Reading the interface of a minibinder against a DUF2179 protein

The starting design is a 90-residue minibinder that lays two helices across the strands and loops of its target, a DUF2179 domain-containing protein from Bacillota.

Target sequence: MLDKMHFQNINMTAMIFTKNKEIQKVIMKEMGRGVTYWKGAGAYTNTDTYILLTVINKYEEDQIRRIVEAQDPHAFVILSEGMRVSGNFERRL

Starting design: MPLTKEERERYEFKADGFGVGIDFLEKLLKNIDKNIAKVERLMKKLPKDDPKYKFLKSINQELHGNKEYAKDLLPRFKELKKIPEEILKQ

Computed backbone of the complex, before any changes:
Amino acid sequence: MLDKMHFQNINMTAMIFTKNKEIQKVIMKEMGRGVTYWKGAGAYTNTDTYILLTVINKYEEDQIRRIVEAQDPHAFVILSEGMRVSGNFERRL
Amino acid sequence: MPLTKEERERYEFKADGFGVGIDFLEKLLKNIDKNIAKVERLMKKLPKDDPKYKFLKSINQELHGNKEYAKDLLPRFKELKKIPEEILKQ
Repeated sequence: MLDKMHFQNINMTAMIFTKNKEIQKVIMKEMGRGVTYWKGAGAYTNTDTYILLTVINKYEEDQIRRIVEAQDPHAFVILSEGMRVSGNFERRL
Repeated sequence: MPLTKEERERYEFKADGFGVGIDFLEKLLKNIDKNIAKVERLMKKLPKDDPKYKFLKSINQELHGNKEYAKDLLPRFKELKKIPEEILKQ
């Protein structure tokens, strides 16, 4: 949990675990944030699982959680101290 | 009380999410290590006041930051994956 006394411009990395990769389009449209994704096979569900990565500021946490829940109620979000996502992490499927 | 079908499906998805996350972080770390090695080799060939050196130094700092992020997160995902896995054993 971040100390409330340090609010300045802290970037956060949002990792979104979802079956619905189209969430990336909603994030780009509604938040203006770039999104990179990773795809892996789920051993328990036998379905693909997507990890969407985007950098947000701390004031956007509620907005991204609302978008994700609306698009995929089973999805979950992990927020952590910002990783700068640049270059070529995008994986084509 | 046994898990409902819906509860079981949620825990299965969480376990898969962390599993895929672990695979992603492991592959990311290997890629970062390769890029760090390349960038540091290129930097050694340049004077420290060269604009190319300064650009590569900023890239190297970003790579090291991303490495530390992934190294911190990987064991957390491994621990978090255990939670749904233990629940699914019920």

On the binder's first helix, Phe13, Phe18, Val20 and Phe24 cover a hydrophobic target surface that includes Met15, Phe17, Ile51 and Phe76. Binder Asp16 hydrogen-bonds to the target's Ala43 to Thr45 loop. The second helix adds Phe77 to the hydrophobic surface, while its Asn66 bonds to the backbone of target Arg84. All structures and binding outcomes here are predictions from a modelled interface, not measurements. Each mutant is made from, and compared with, the best design so far, called the working design.

What happens with G17A and L28N together? The mutant comes out ahead in the prediction, and both replacements are kept. Binder Gly17 only grazes the target, whereas alanine rests against target Phe17 and Phe76, plausibly filling a small gap. Binder Leu28 gives up a faint touch on target Met83, and Asn28 has no lasting partner at this stage. Neither replacement can be credited alone.

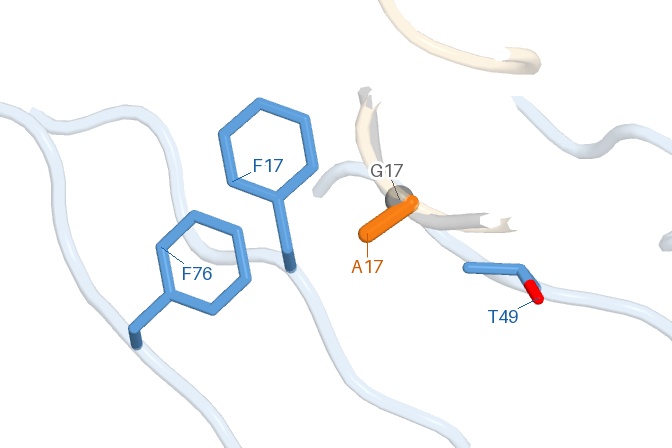
G17A, with the old side chain in gray, the new one in orange, and target Phe17, Thr49 and Phe76 in blue. In every panel, a dashed line is a polar contact in that particular model; the text counts only contacts that most of the models share.

How do K14R and A70T fare? Predicted affinity is higher, and both join the working design. Binder Arg14 lies against target Phe76, which the lysine it replaces does not steadily reach, while position 70 stays out of contact. Arginine's flat, charged end suits aromatic rings, a possible explanation that the paired change cannot confirm.

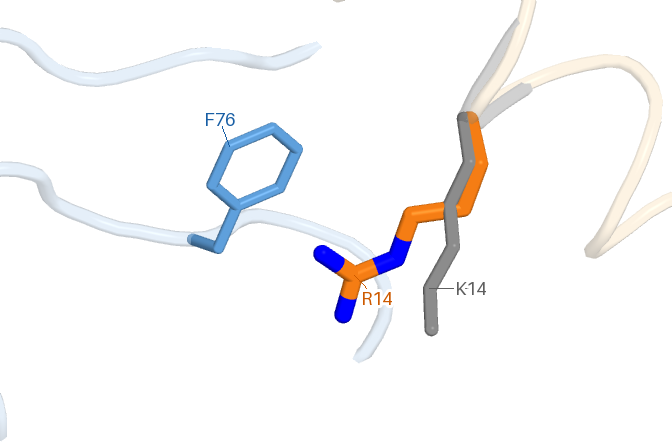
K14R beside target Phe76.

What follows from G21S with L56I? The pair is expected to hurt greatly and is dropped. Binder Ser21, like glycine, just brushes target Phe17 and Ile51, but nearby binder Phe24 loses target Met15 and Ile51. Even a small side chain may disturb the helix's seating here. However, binder Ile56 also loses leucine's contact with target Leu93, so the cost may be shared.

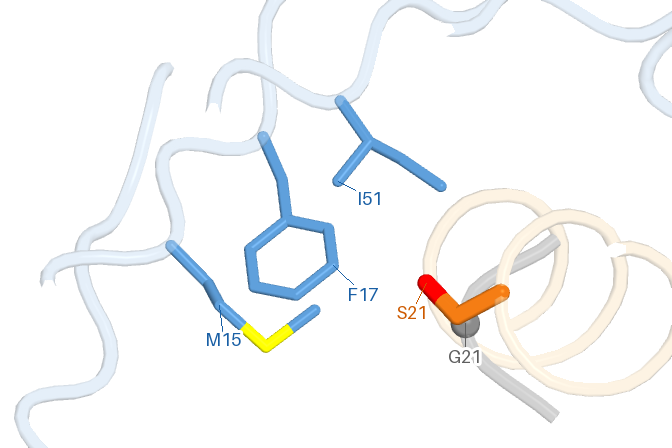
G21S with target Met15, Phe17 and Ile51.

What does V20M do alone? It falls far behind in the prediction, so valine stays. Binder Val20 fits against target Gly40, Thr49 and Ile51, while the mutant cannot be placed reliably on the target. A longer side chain probably lacks room where the helix runs so close to the strands.

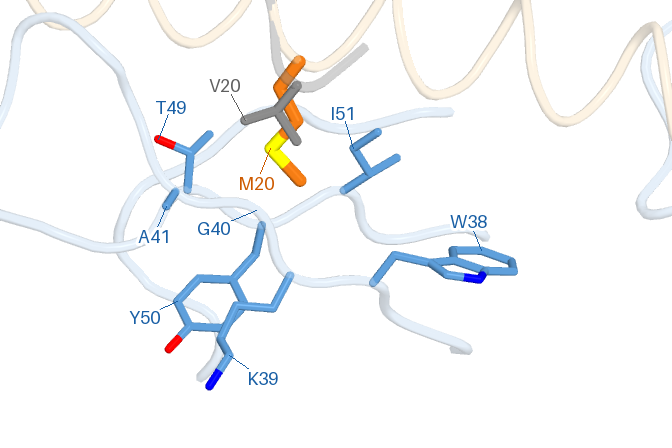
V20M amid target residues including Gly40, Thr49 and Ile51.

Where do N66Y and E85D lead? Predicted affinity is much lower, and neither is kept. Binder Tyr66 still touches target Arg84 but loses asparagine's hydrogen bond to its backbone, along with the contact to target Met83. Binder Asp85 preserves glutamate's bond and packing with target Tyr44, making position 66 the likelier cause.

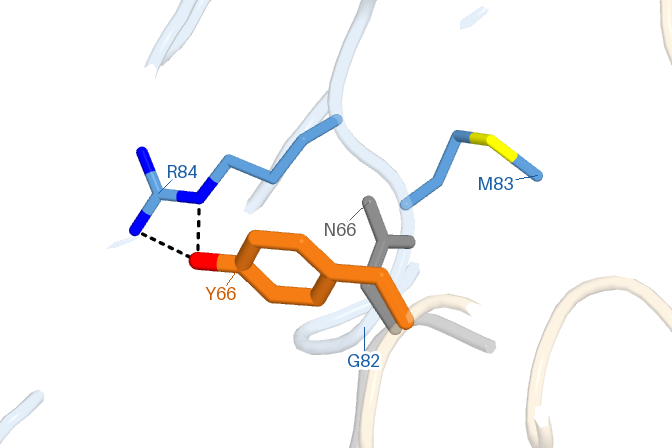
N66Y near target Gly82, Met83 and Arg84.

How about K27Y with Y69L? This mutant comes out far behind in the prediction and is set aside. In the working design, binder Lys27 leans on target Trp38, and binder Tyr69 on target Ser80, Gly82 and Met83. The mutant has no dependable bound arrangement, so contacts cannot show which replacement is responsible.

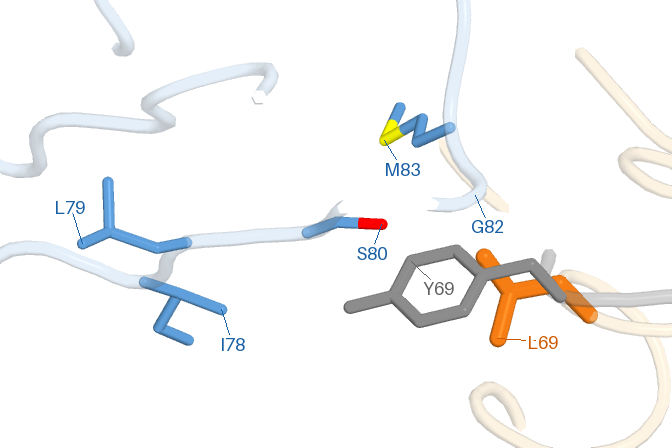
Y69L laid onto the earlier design's pose, with target residues including Ser80, Gly82 and Met83.

What is the effect of A15V and F77H? They are expected to hurt severely and are discarded. Binder Ala15 sits against target Tyr44, and binder Phe77 against target Met15, Phe17 and Ile78. The mutant's placement is uncertain, but valine may crowd the tyrosine, and polar histidine may be a poor match for that oily patch.

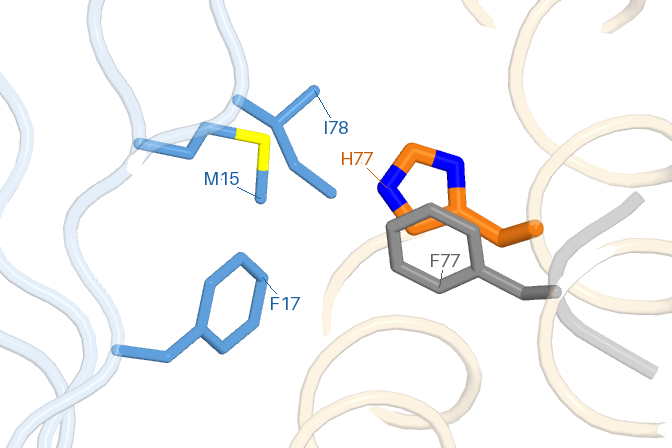
F77H facing target Met15, Phe17 and Ile78.

What does L63F change? Predicted affinity is much higher, and the replacement is carried forward. Binder Leu63, on the second helix, has no steady target contact, whereas phenylalanine reaches target Phe89. Elsewhere, binder Asn35 gains a bond to the backbone of target Gly87, and binder Phe18 and Leu73 meet target Ile78 and Met83, respectively. The gain belongs to this one replacement, whose larger ring probably helps secure the target's C-terminal segment.

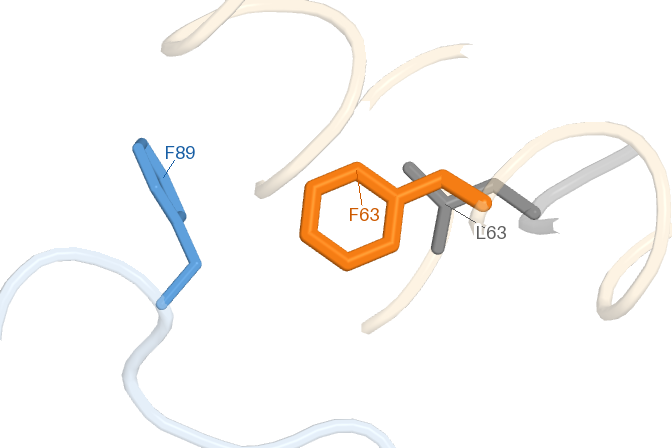
L63F beside target Phe89.

How does Y69A fare? It is expected to help, and it enters the working design. Binder Ala69 keeps tyrosine's contacts with target Gly82 and Met83, although binder Lys38 and Leu42 lose touch with target Phe89. The ring is evidently dispensable, and a methyl group may fit more comfortably against this loop, though the contacts alone do not explain the gain.

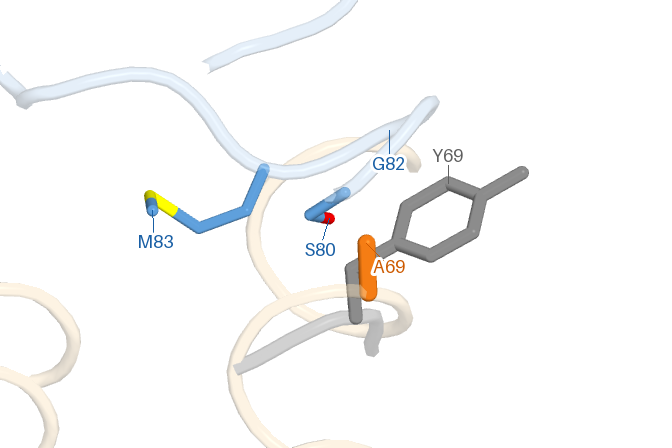
Y69A with target Ser80, Gly82 and Met83.

What happens when G21S accompanies A69S? The prediction puts this mutant far behind, and the working design stands. Binder Ser69 loses alanine's contacts with target Gly82 and Met83, perhaps because a hydroxyl suits that spot poorly. Binder Ser21 again hardly meets the target, while binder Phe24 loses target Met15 and Met83. Both mutants containing G21S thus loosen Phe24, which casts suspicion on that replacement without isolating it.

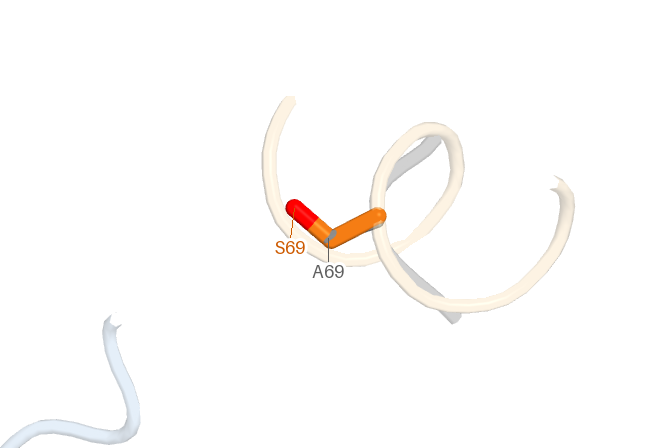
A69S, with the old binder laid onto the new pose and no target residue near enough to draw.

What does K38F do? Predicted affinity is about the same, so lysine stays. Binder Lys38 forms a salt bridge with target Glu90, and phenylalanine trades it for packing against target Phe89, Glu90 and Leu93. The exchange may be even, or this position may matter little.

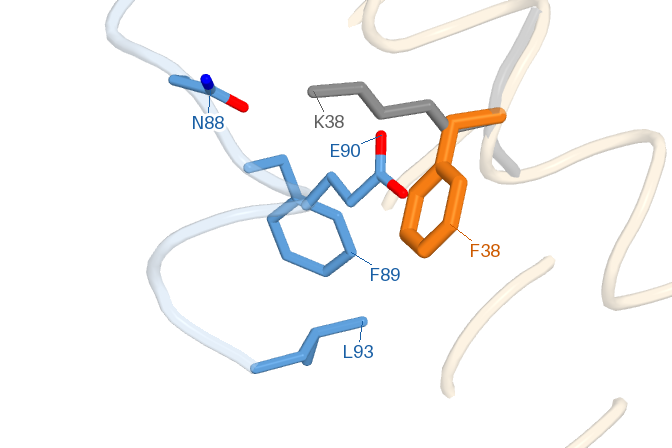
K38F near target Asn88, Phe89, Glu90 and Leu93.

And K38E, which reverses the charge? It comes out level in the prediction and is not adopted. Binder Glu38 touches target Phe89 and Glu90, putting like charges close together where the salt bridge was. Taken with K38F, this suggests that the bridge contributes little, as is common when water can reach the charges.

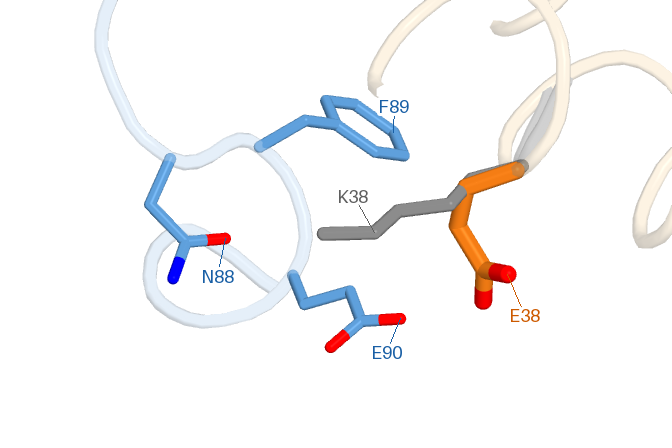
K38E near target Asn88, Phe89 and Glu90.

What comes of L42Y and F55Y? Predicted affinity is essentially unchanged, and neither is retained. Binder Tyr42 settles against target Phe89 and Leu93, which leucine only skims. Binder Tyr55 adds a hydrogen bond to the backbone of target Arg92, where phenylalanine has no steady contact. Holding a mobile chain end may cost as much as these contacts return.

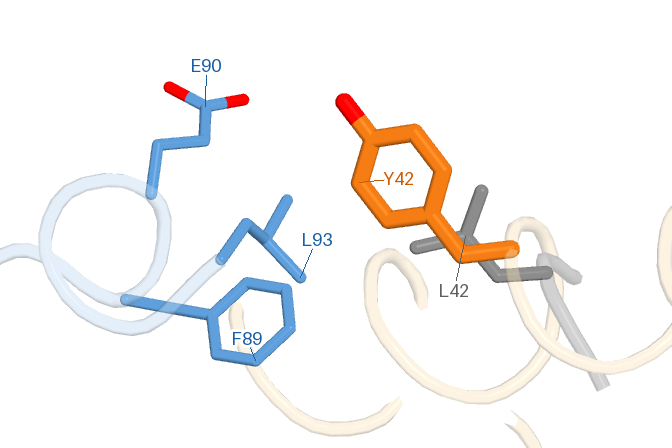
L42Y with target Phe89, Glu90 and Leu93.

How do V39A and N66D compare? They come out behind in the prediction and are dropped. Binder Ala39 still touches target Phe89, though with less side chain to offer. Binder Asp66 forms a salt bridge with target Arg84 but loses the hydrogen bond to its backbone. Aspartate lacks asparagine's donor group, and charge attraction may not compensate, but either replacement could carry the cost.

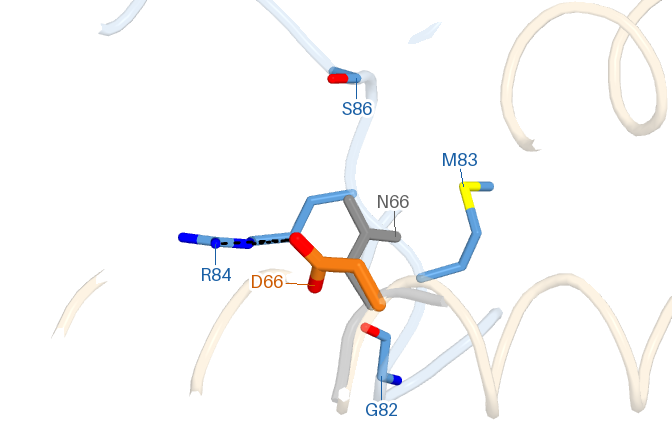
N66D with target Gly82, Met83, Arg84 and Ser86.

What about R10H with N66S? The prediction shows no real change, so the working design remains. Binder His10 keeps arginine's hydrogen bond to target His74, and binder Ser66 keeps the one to the backbone of target Arg84. Among the mutants at position 66, only this one preserves that bond and holds level, suggesting that the bond matters more than the residue supplying it.

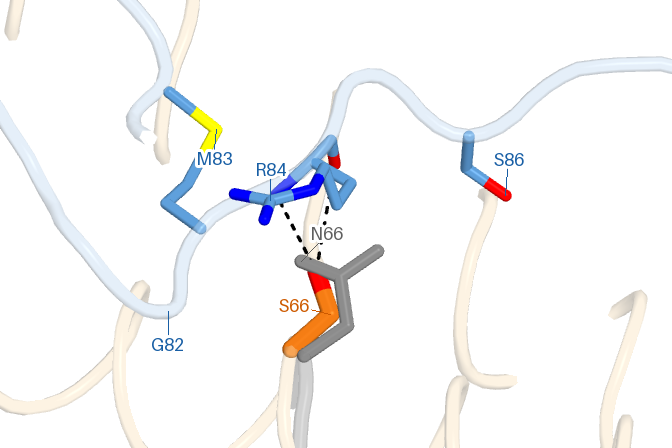
N66S with target Gly82, Met83, Arg84 and Ser86.

What does A17F do? Predicted affinity is far lower, and alanine stays. Binder Ala17 nestles against target Phe17 and Phe76, whereas the mutant finds no convincing placement. A gap that accepts a methyl group is probably too shallow for a ring.

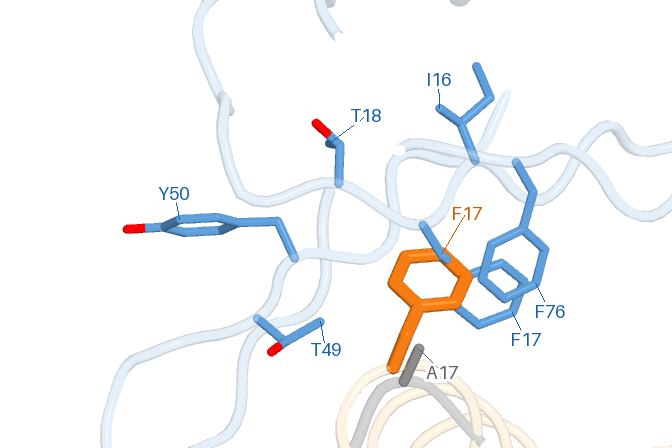
A17F laid onto the earlier design's pose, with target residues including Phe17, Thr49 and Phe76.

How do D23L and L73I turn out? They are expected to hurt and are left out. Binder position 23 only grazes target Trp38 with either side chain, and binder Ile73 keeps leucine's contact with target Met83. Binder Phe18 does lose target Ile78, hinting at shifted packing, but the contacts offer no clear cause.

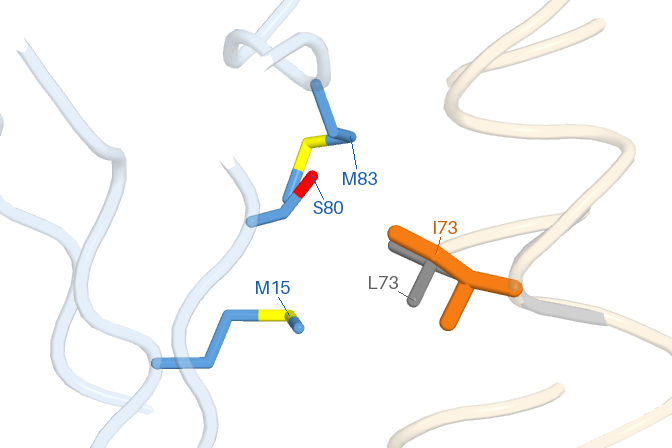
L73I near target Met15, Ser80 and Met83.

What results from D16F with V39L? The mutant lands far behind in the prediction and is rejected. Binder Asp16 bonds to the backbone of target Ala43, Tyr44 and Thr45 and to the Thr45 side chain, while binder Val39 touches target Phe89. No trustworthy complex emerges for the mutant. Phenylalanine cannot make aspartate's bonds, which is the likely problem, though V39L may contribute.

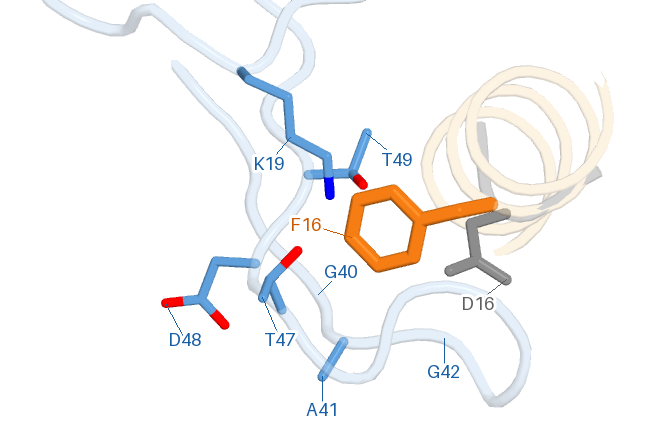
D16F laid onto the earlier design's pose, with target residues including Lys19, Gly42 and Thr49.

The best design overall carries K14R, G17A, L28N, L63F, Y69A and A70T, and its predicted affinity is far higher than that of the start. In its confidently modelled interface, binder Asn28 now bonds to the backbone of target Arg84 and Ser86.

Final design: MPLTKEERERYEFRADAFGVGIDFLEKNLKNIDKNIAKVERLMKKLPKDDPKYKFLKSINQEFHGNKEATKDLLPRFKELKKIPEEILKQ

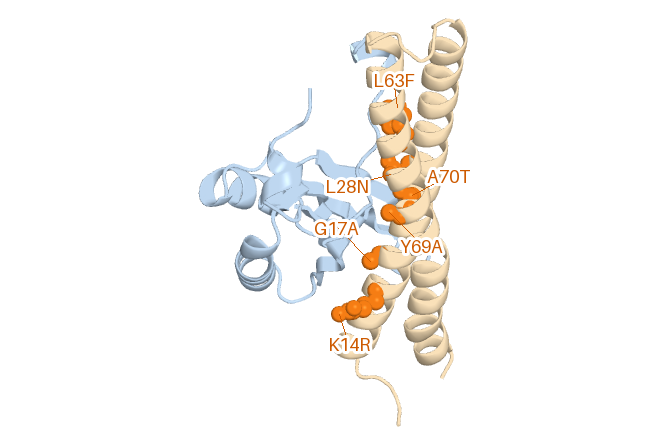
The whole final complex, with the target in pale blue, the binder in pale orange and side chains that differ from the start as orange spheres.

The predictions favor a binder that covers the target's strands with hydrophobic side chains, here Phe13, Phe18, Val20, Phe24 and Phe77. They also favor an aromatic ring at binder position 63 to meet target Phe89, the clearest single gain. Polar residues appear most useful when they engage the target's loop backbones: aspartate at binder position 16, asparagine or serine at 66, and asparagines at 28 and 35, whose separate worth is untested.

Where the helices run close to the target, the predictions favor compact residues: alanine at binder positions 17 and 69, valine at 20 and probably glycine at 21. They argue against a ring at 17 or a longer chain at 20 and, less certainly, against polar groups at 69 or 77 and losing the backbone bonds at 16 or 66. Extra contacts from binder positions 38, 42 and 55 to the target's last few residues bring no predicted benefit.